User: What surface of the target does this minibinder cover? The target is the iron-sulfur cluster assembly protein CyaY from Alphaproteobacteria.

Target: MTIDESGFETLAEQWLERLSRALEAASDDIDVELLGGVLTAELEDGRTFVLNKHAPLRQLWLSSPLSGASHFDHAEGSWRSTRGGRDLASTLVEDFARAGIVLDLER

Starting binder: MQRLIDRAEELVRRLEAQARRDAEPGSDEWYSAADLRAVLEYLRDDPGIEPAKRRVGLKMLAGLVQAVLPVPGRPPVPHADVLALLAQIRDEVQ

Advisor: It lies across the target's beta sheet, covering nonpolar V38 and W61, an acidic patch at D31, E33 and E42, and small residues such as S63 and G68. All structures and binding effects here are computed and would need confirming by experiment.

User: If the binder carried Q88F, would it bind more strongly?

Advisor: Yes, predicted binding gets much stronger. In the binder's fourth helix, Q88 has no lasting contact, whereas phenylalanine rests against target V38 and N52, probably burying nonpolar surface. The whole binder also shifts, trading some salt bridges and bringing its R74 against target S67 and G68. This is now the best design so far, and each mutant builds on whichever design holds that place.

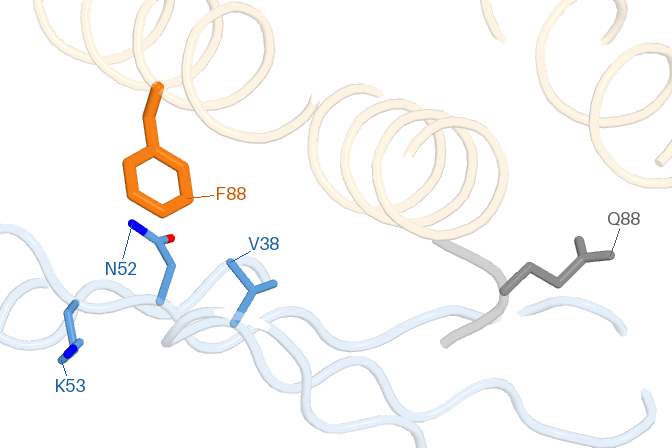
Q88F near target V38, N52 and K53, with the old binder overlaid on the new pose, the old side chain gray, the new one orange and target residues blue. In every panel, a dashed line is a polar contact in that particular model; only those that persist from model to model count as bonds in the text.

User: Does L85H help or hurt?

Advisor: It helps greatly in the predictions. Also in the fourth helix, histidine keeps leucine's contact with target W61 and adds hydrogen bonds to target S63 and H71. A ring that both packs and hydrogen-bonds seems to suit this partly polar spot. L85H is kept.

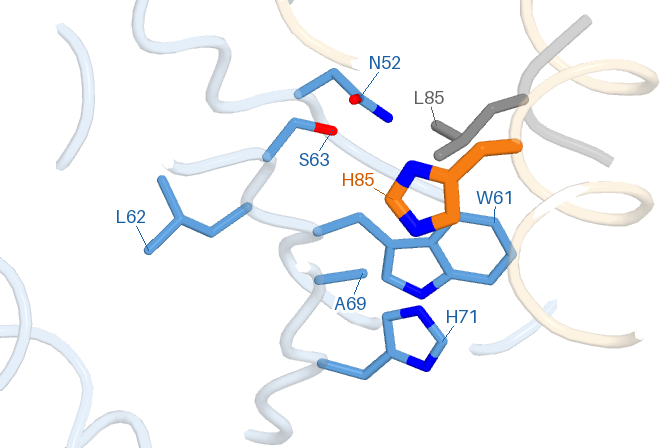
L85H among target N52, W61, L62, S63, A69 and H71.

User: So if I introduce L64A, does binding go down?

Advisor: Yes, predicted binding drops sharply. Both residues only graze target S63 from the third helix, so direct contact explains little. Binder R7, M60 and Q66 lose contacts, suggesting that leucine supports the surrounding interface. L64 stays.

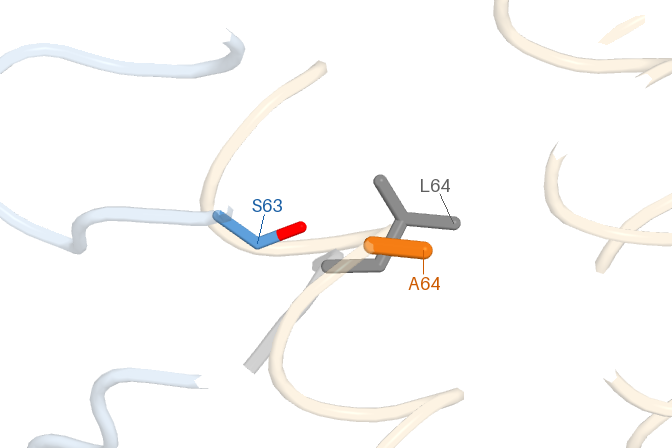
L64A beside target S63.

User: Would Q66E strengthen binding?

Advisor: No, it is expected to weaken it. From the third helix, Q66 hydrogen-bonds to the backbone of target G46 and T48 and to the T48 side chain. Glutamate still lies against target R47 and P65, but of those bonds keeps only the one to the T48 backbone, probably because it lacks glutamine's hydrogen-bond donor. Q66 stays.

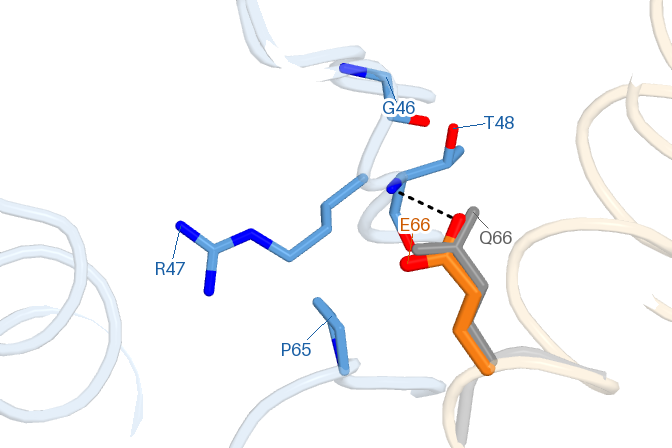
Q66E with target G46, R47, T48 and P65.

User: Do R7L, V56G, Q66K and A67L together help or hurt?

Advisor: They hurt badly in the predictions and are dropped. Beforehand, R7 in the first helix bonds to the backbone of target G46. In the third, V56 touches target V38, Q66 makes its hydrogen bonds, and A67 sits against target S63 and G68. The mutant cannot be placed reliably, so its contacts are unknown, and no single mutation can be blamed.

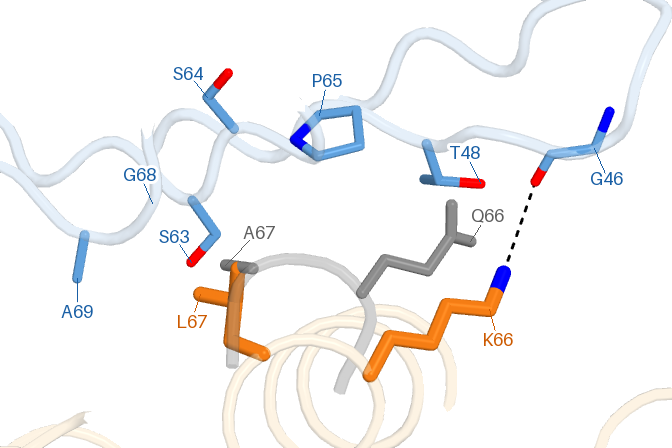
A67L and Q66K with target G46, T48, S63, S64, P65, G68 and A69.

User: If I introduce V71I, does binding go down?

Advisor: No, modelled binding holds steady. This binder loop residue skims target P65, and isoleucine also brushes L66, apparently too lightly to matter. The binder keeps V71.

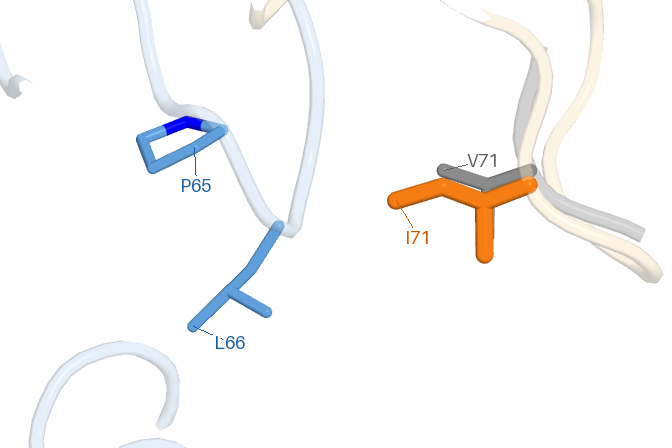
V71I near target P65 and L66.

User: With A84V, would binding get stronger?

Advisor: No, it is predicted to become far weaker. Either residue meets target W61 from the fourth helix, but binder H85 loses its hydrogen bond to target S63, and binder M60 and Q66 also lose contacts. Despite gains at binder V56 and K59, the added bulk may unsettle this particular design. A84 stays.

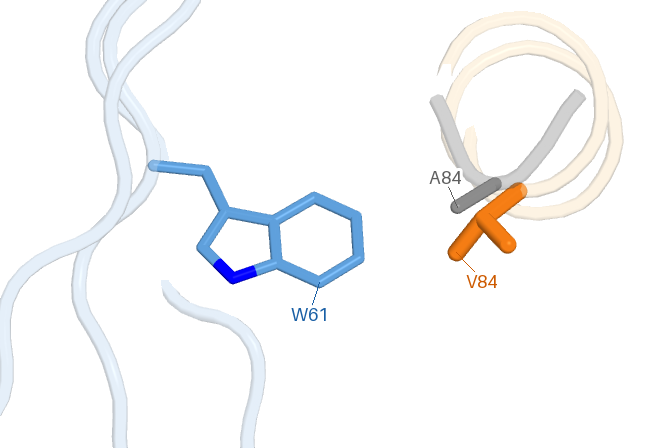
A84V against target W61.

User: Do V71L, R74K, D91R and E92W together help or hurt?

Advisor: They help, by the computed estimate. In the binder's loop, L71 settles against target L66, while K74 retains contact with target S67 and G68, reaches L66 and hydrogen-bonds to the P65 backbone. In the fourth helix, W92 extends beyond target V38 to L35 and G36, bonding to the G36 backbone. Binder position 91 has no stable contact either way. The credit cannot be divided from this mutant, and all four enter the best design so far.

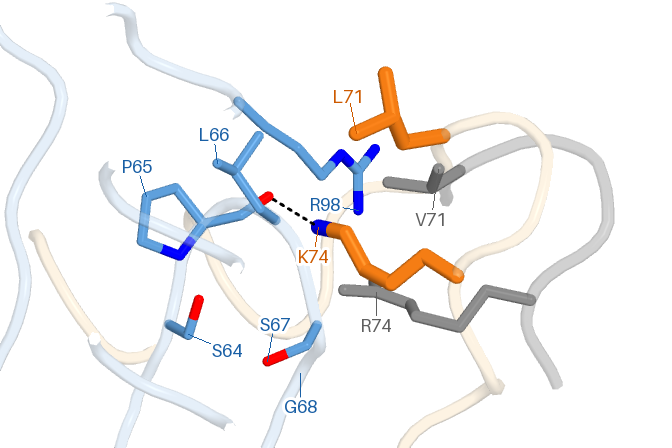
R74K and V71L with target S64, P65, L66, S67, G68 and R98.

User: So if I add V77Y, does binding go down?

Advisor: Yes, predicted binding drops. Both residues lie on target G68 and A69, but binder L71 loses target L66 and binder K74 loses target G68. The large ring may displace its loop neighbours. V77 stays.

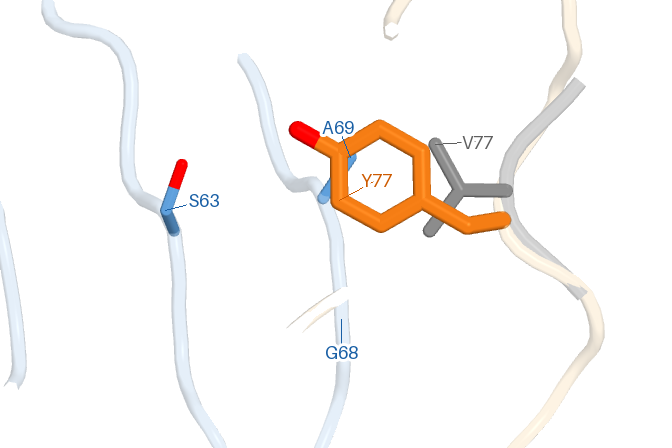
V77Y beside target S63, G68 and A69.

User: If the binder carried K59R, would it bind more tightly?

Advisor: No, computed binding stays about the same. From the third helix, arginine reproduces lysine's salt bridges to target D31 and E33 and its contact with T40. K59 stays.

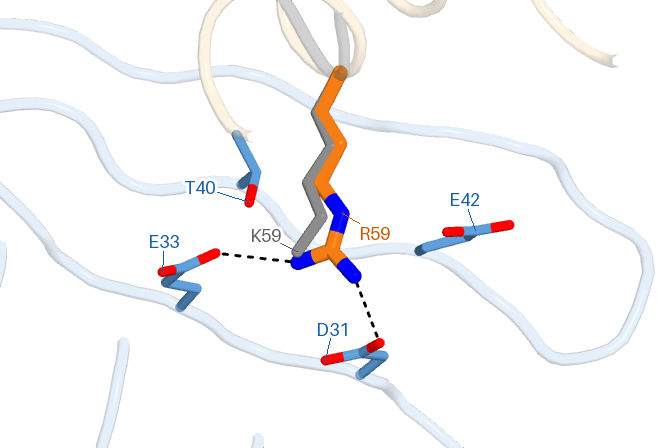
K59R with target D31, E33, T40 and E42.

User: Does K59M help or hurt?

Advisor: Neither, in the predictions, so it is not kept. Methionine gives up the salt bridges and touches target T40 and E42. Elsewhere, binder Q66 regains a hydrogen bond to target T48, while binder V56 loses target L35. The bridges may contribute little overall, since pairing charges costs them favorable contact with water.

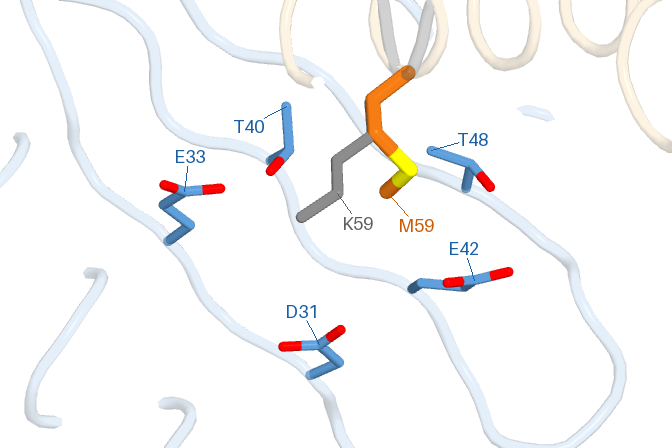
K59M with target D31, E33, T40, E42 and T48.

User: If I introduce W92E, does binding fall?

Advisor: No, it is expected to hold steady. The original glutamate touches only target V38, giving up L35 and G36, while binder Q66 regains its bond to target T48. The earlier four-mutation gain therefore seems not to require tryptophan, though W92 stays.

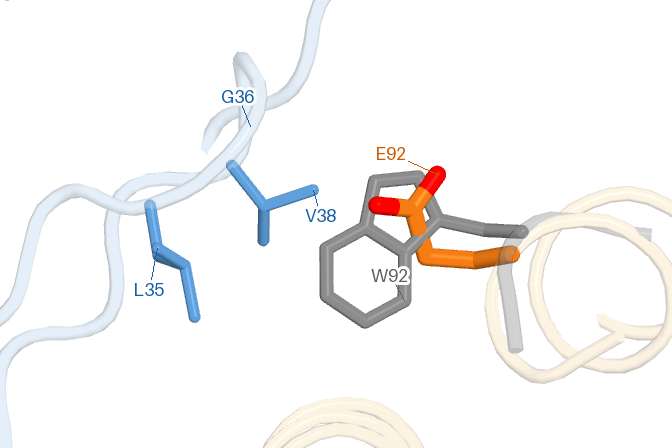
W92E near target L35, G36 and V38.

User: Would W92F make binding stronger?

Advisor: No, predicted binding is about the same, and W92 remains. Phenylalanine covers target G36 and V38 without the L35 contact or the backbone bond. This position appears tolerant of quite different side chains.

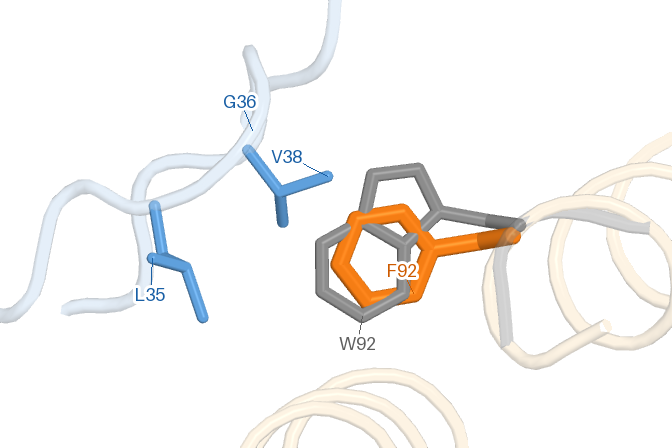
W92F near target L35, G36 and V38.

User: Does A67V help or hurt?

Advisor: It hurts modelled binding. Valine adds target S64 and A69 to alanine's contacts with S63 and G68, but binder Q66 and K74 lose their hold on target P65, and binder V77 loses target G68. A larger residue here probably props its neighbours away from the surface. A67 stays.

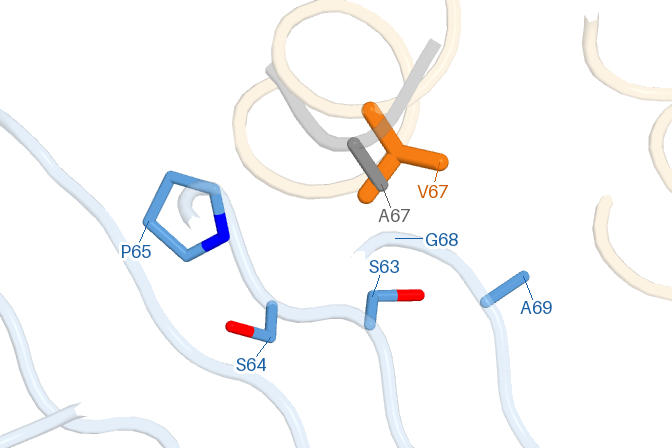
A67V among target S63, S64, P65, G68 and A69.

User: So with K59L, does binding go down?

Advisor: No, predicted binding holds. Leucine keeps only the contact with target T40, and the changes elsewhere match those with methionine. Every residue tried here touches T40, so that packing may matter more than charge. K59 stays.

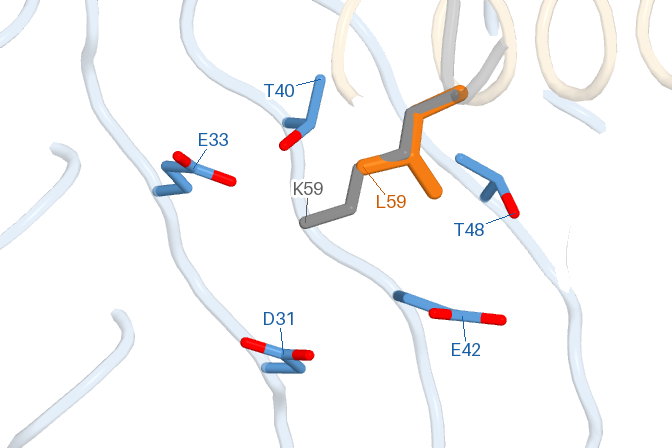
K59L with target D31, E33, T40, E42 and T48.

User: If the binder carried F88Y, would binding get stronger?

Advisor: No, it is computed to stay about level. Tyrosine preserves the ring's contacts with target V38 and N52 and adds a hydrogen bond to the K53 backbone, which may only repay the cost of taking the hydroxyl out of water. F88 stays.

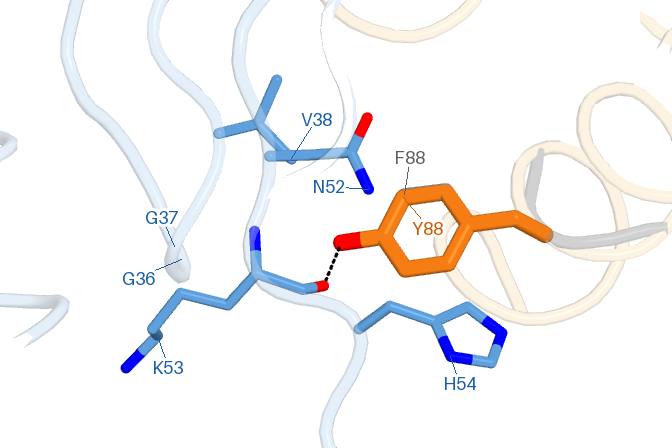
F88Y with target G36, G37, V38, N52, K53 and H54.

User: Does A84V help or hurt in the best design so far?

Advisor: Neither, according to this prediction, so A84 stays. Both residues touch target W61, and this time the surrounding contacts survive. The same mutation is very costly before V71L, R74K, D91R and E92W are added, so its effect seems to depend on the rest of the binder. The contacts do not show why.

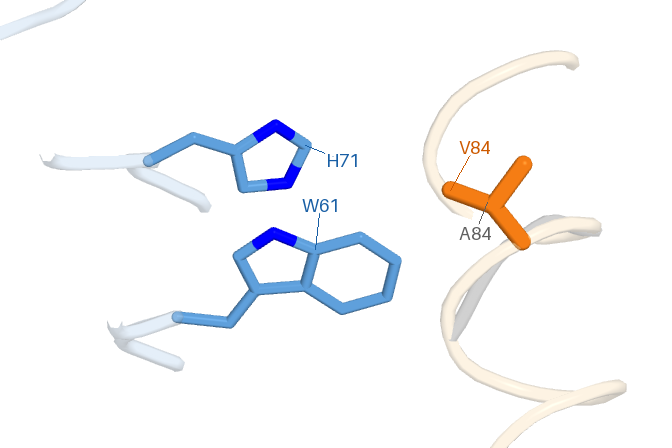
A84V beside target W61 and H71.

User: Which design comes out best overall?

Advisor: The one carrying V71L, R74K, L85H, Q88F, D91R and E92W. It is predicted to bind far better than the start, with a confidently modelled interface.

Final binder: MQRLIDRAEELVRRLEAQARRDAEPGSDEWYSAADLRAVLEYLRDDPGIEPAKRRVGLKMLAGLVQAVLPLPGKPPVPHADVLAHLAFIRRWVQ

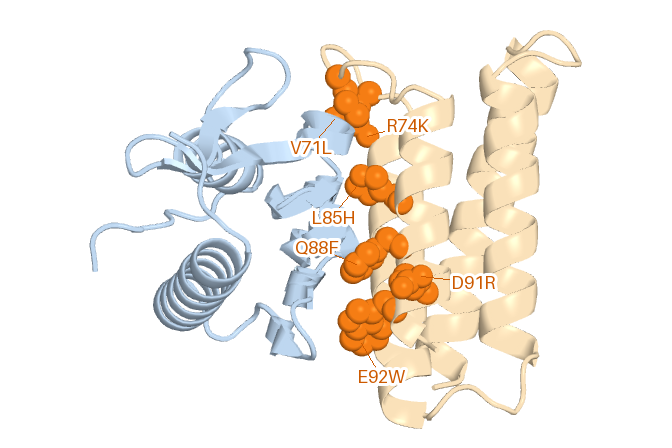
The final complex, with the target pale blue, the binder pale orange and side chains that differ from the start as orange spheres.

User: What does this target want from a binder?

Advisor: The predictions most clearly favor an aromatic ring at binder position 88, over target V38 and N52, and histidine at 85, touching target W61 while hydrogen-bonding to S63 and H71. In the binder's third helix, they favor leucine at 64, glutamine at 66 for bonding to the target's backbone, and a small alanine at 67. Binder L71 and K74 cover the target loop at P65 and L66, though their benefit appears only within a group of mutations.

Binder positions 59 and 92 accept varied side chains, and extra contacts there bring no clear predicted gain. The predictions argue against shrinking binder position 64, placing an acid at 66, or enlarging 67 or 77. Alanine is the safer choice at 84, since added bulk at close-fitting positions can cost neighbouring residues their contacts.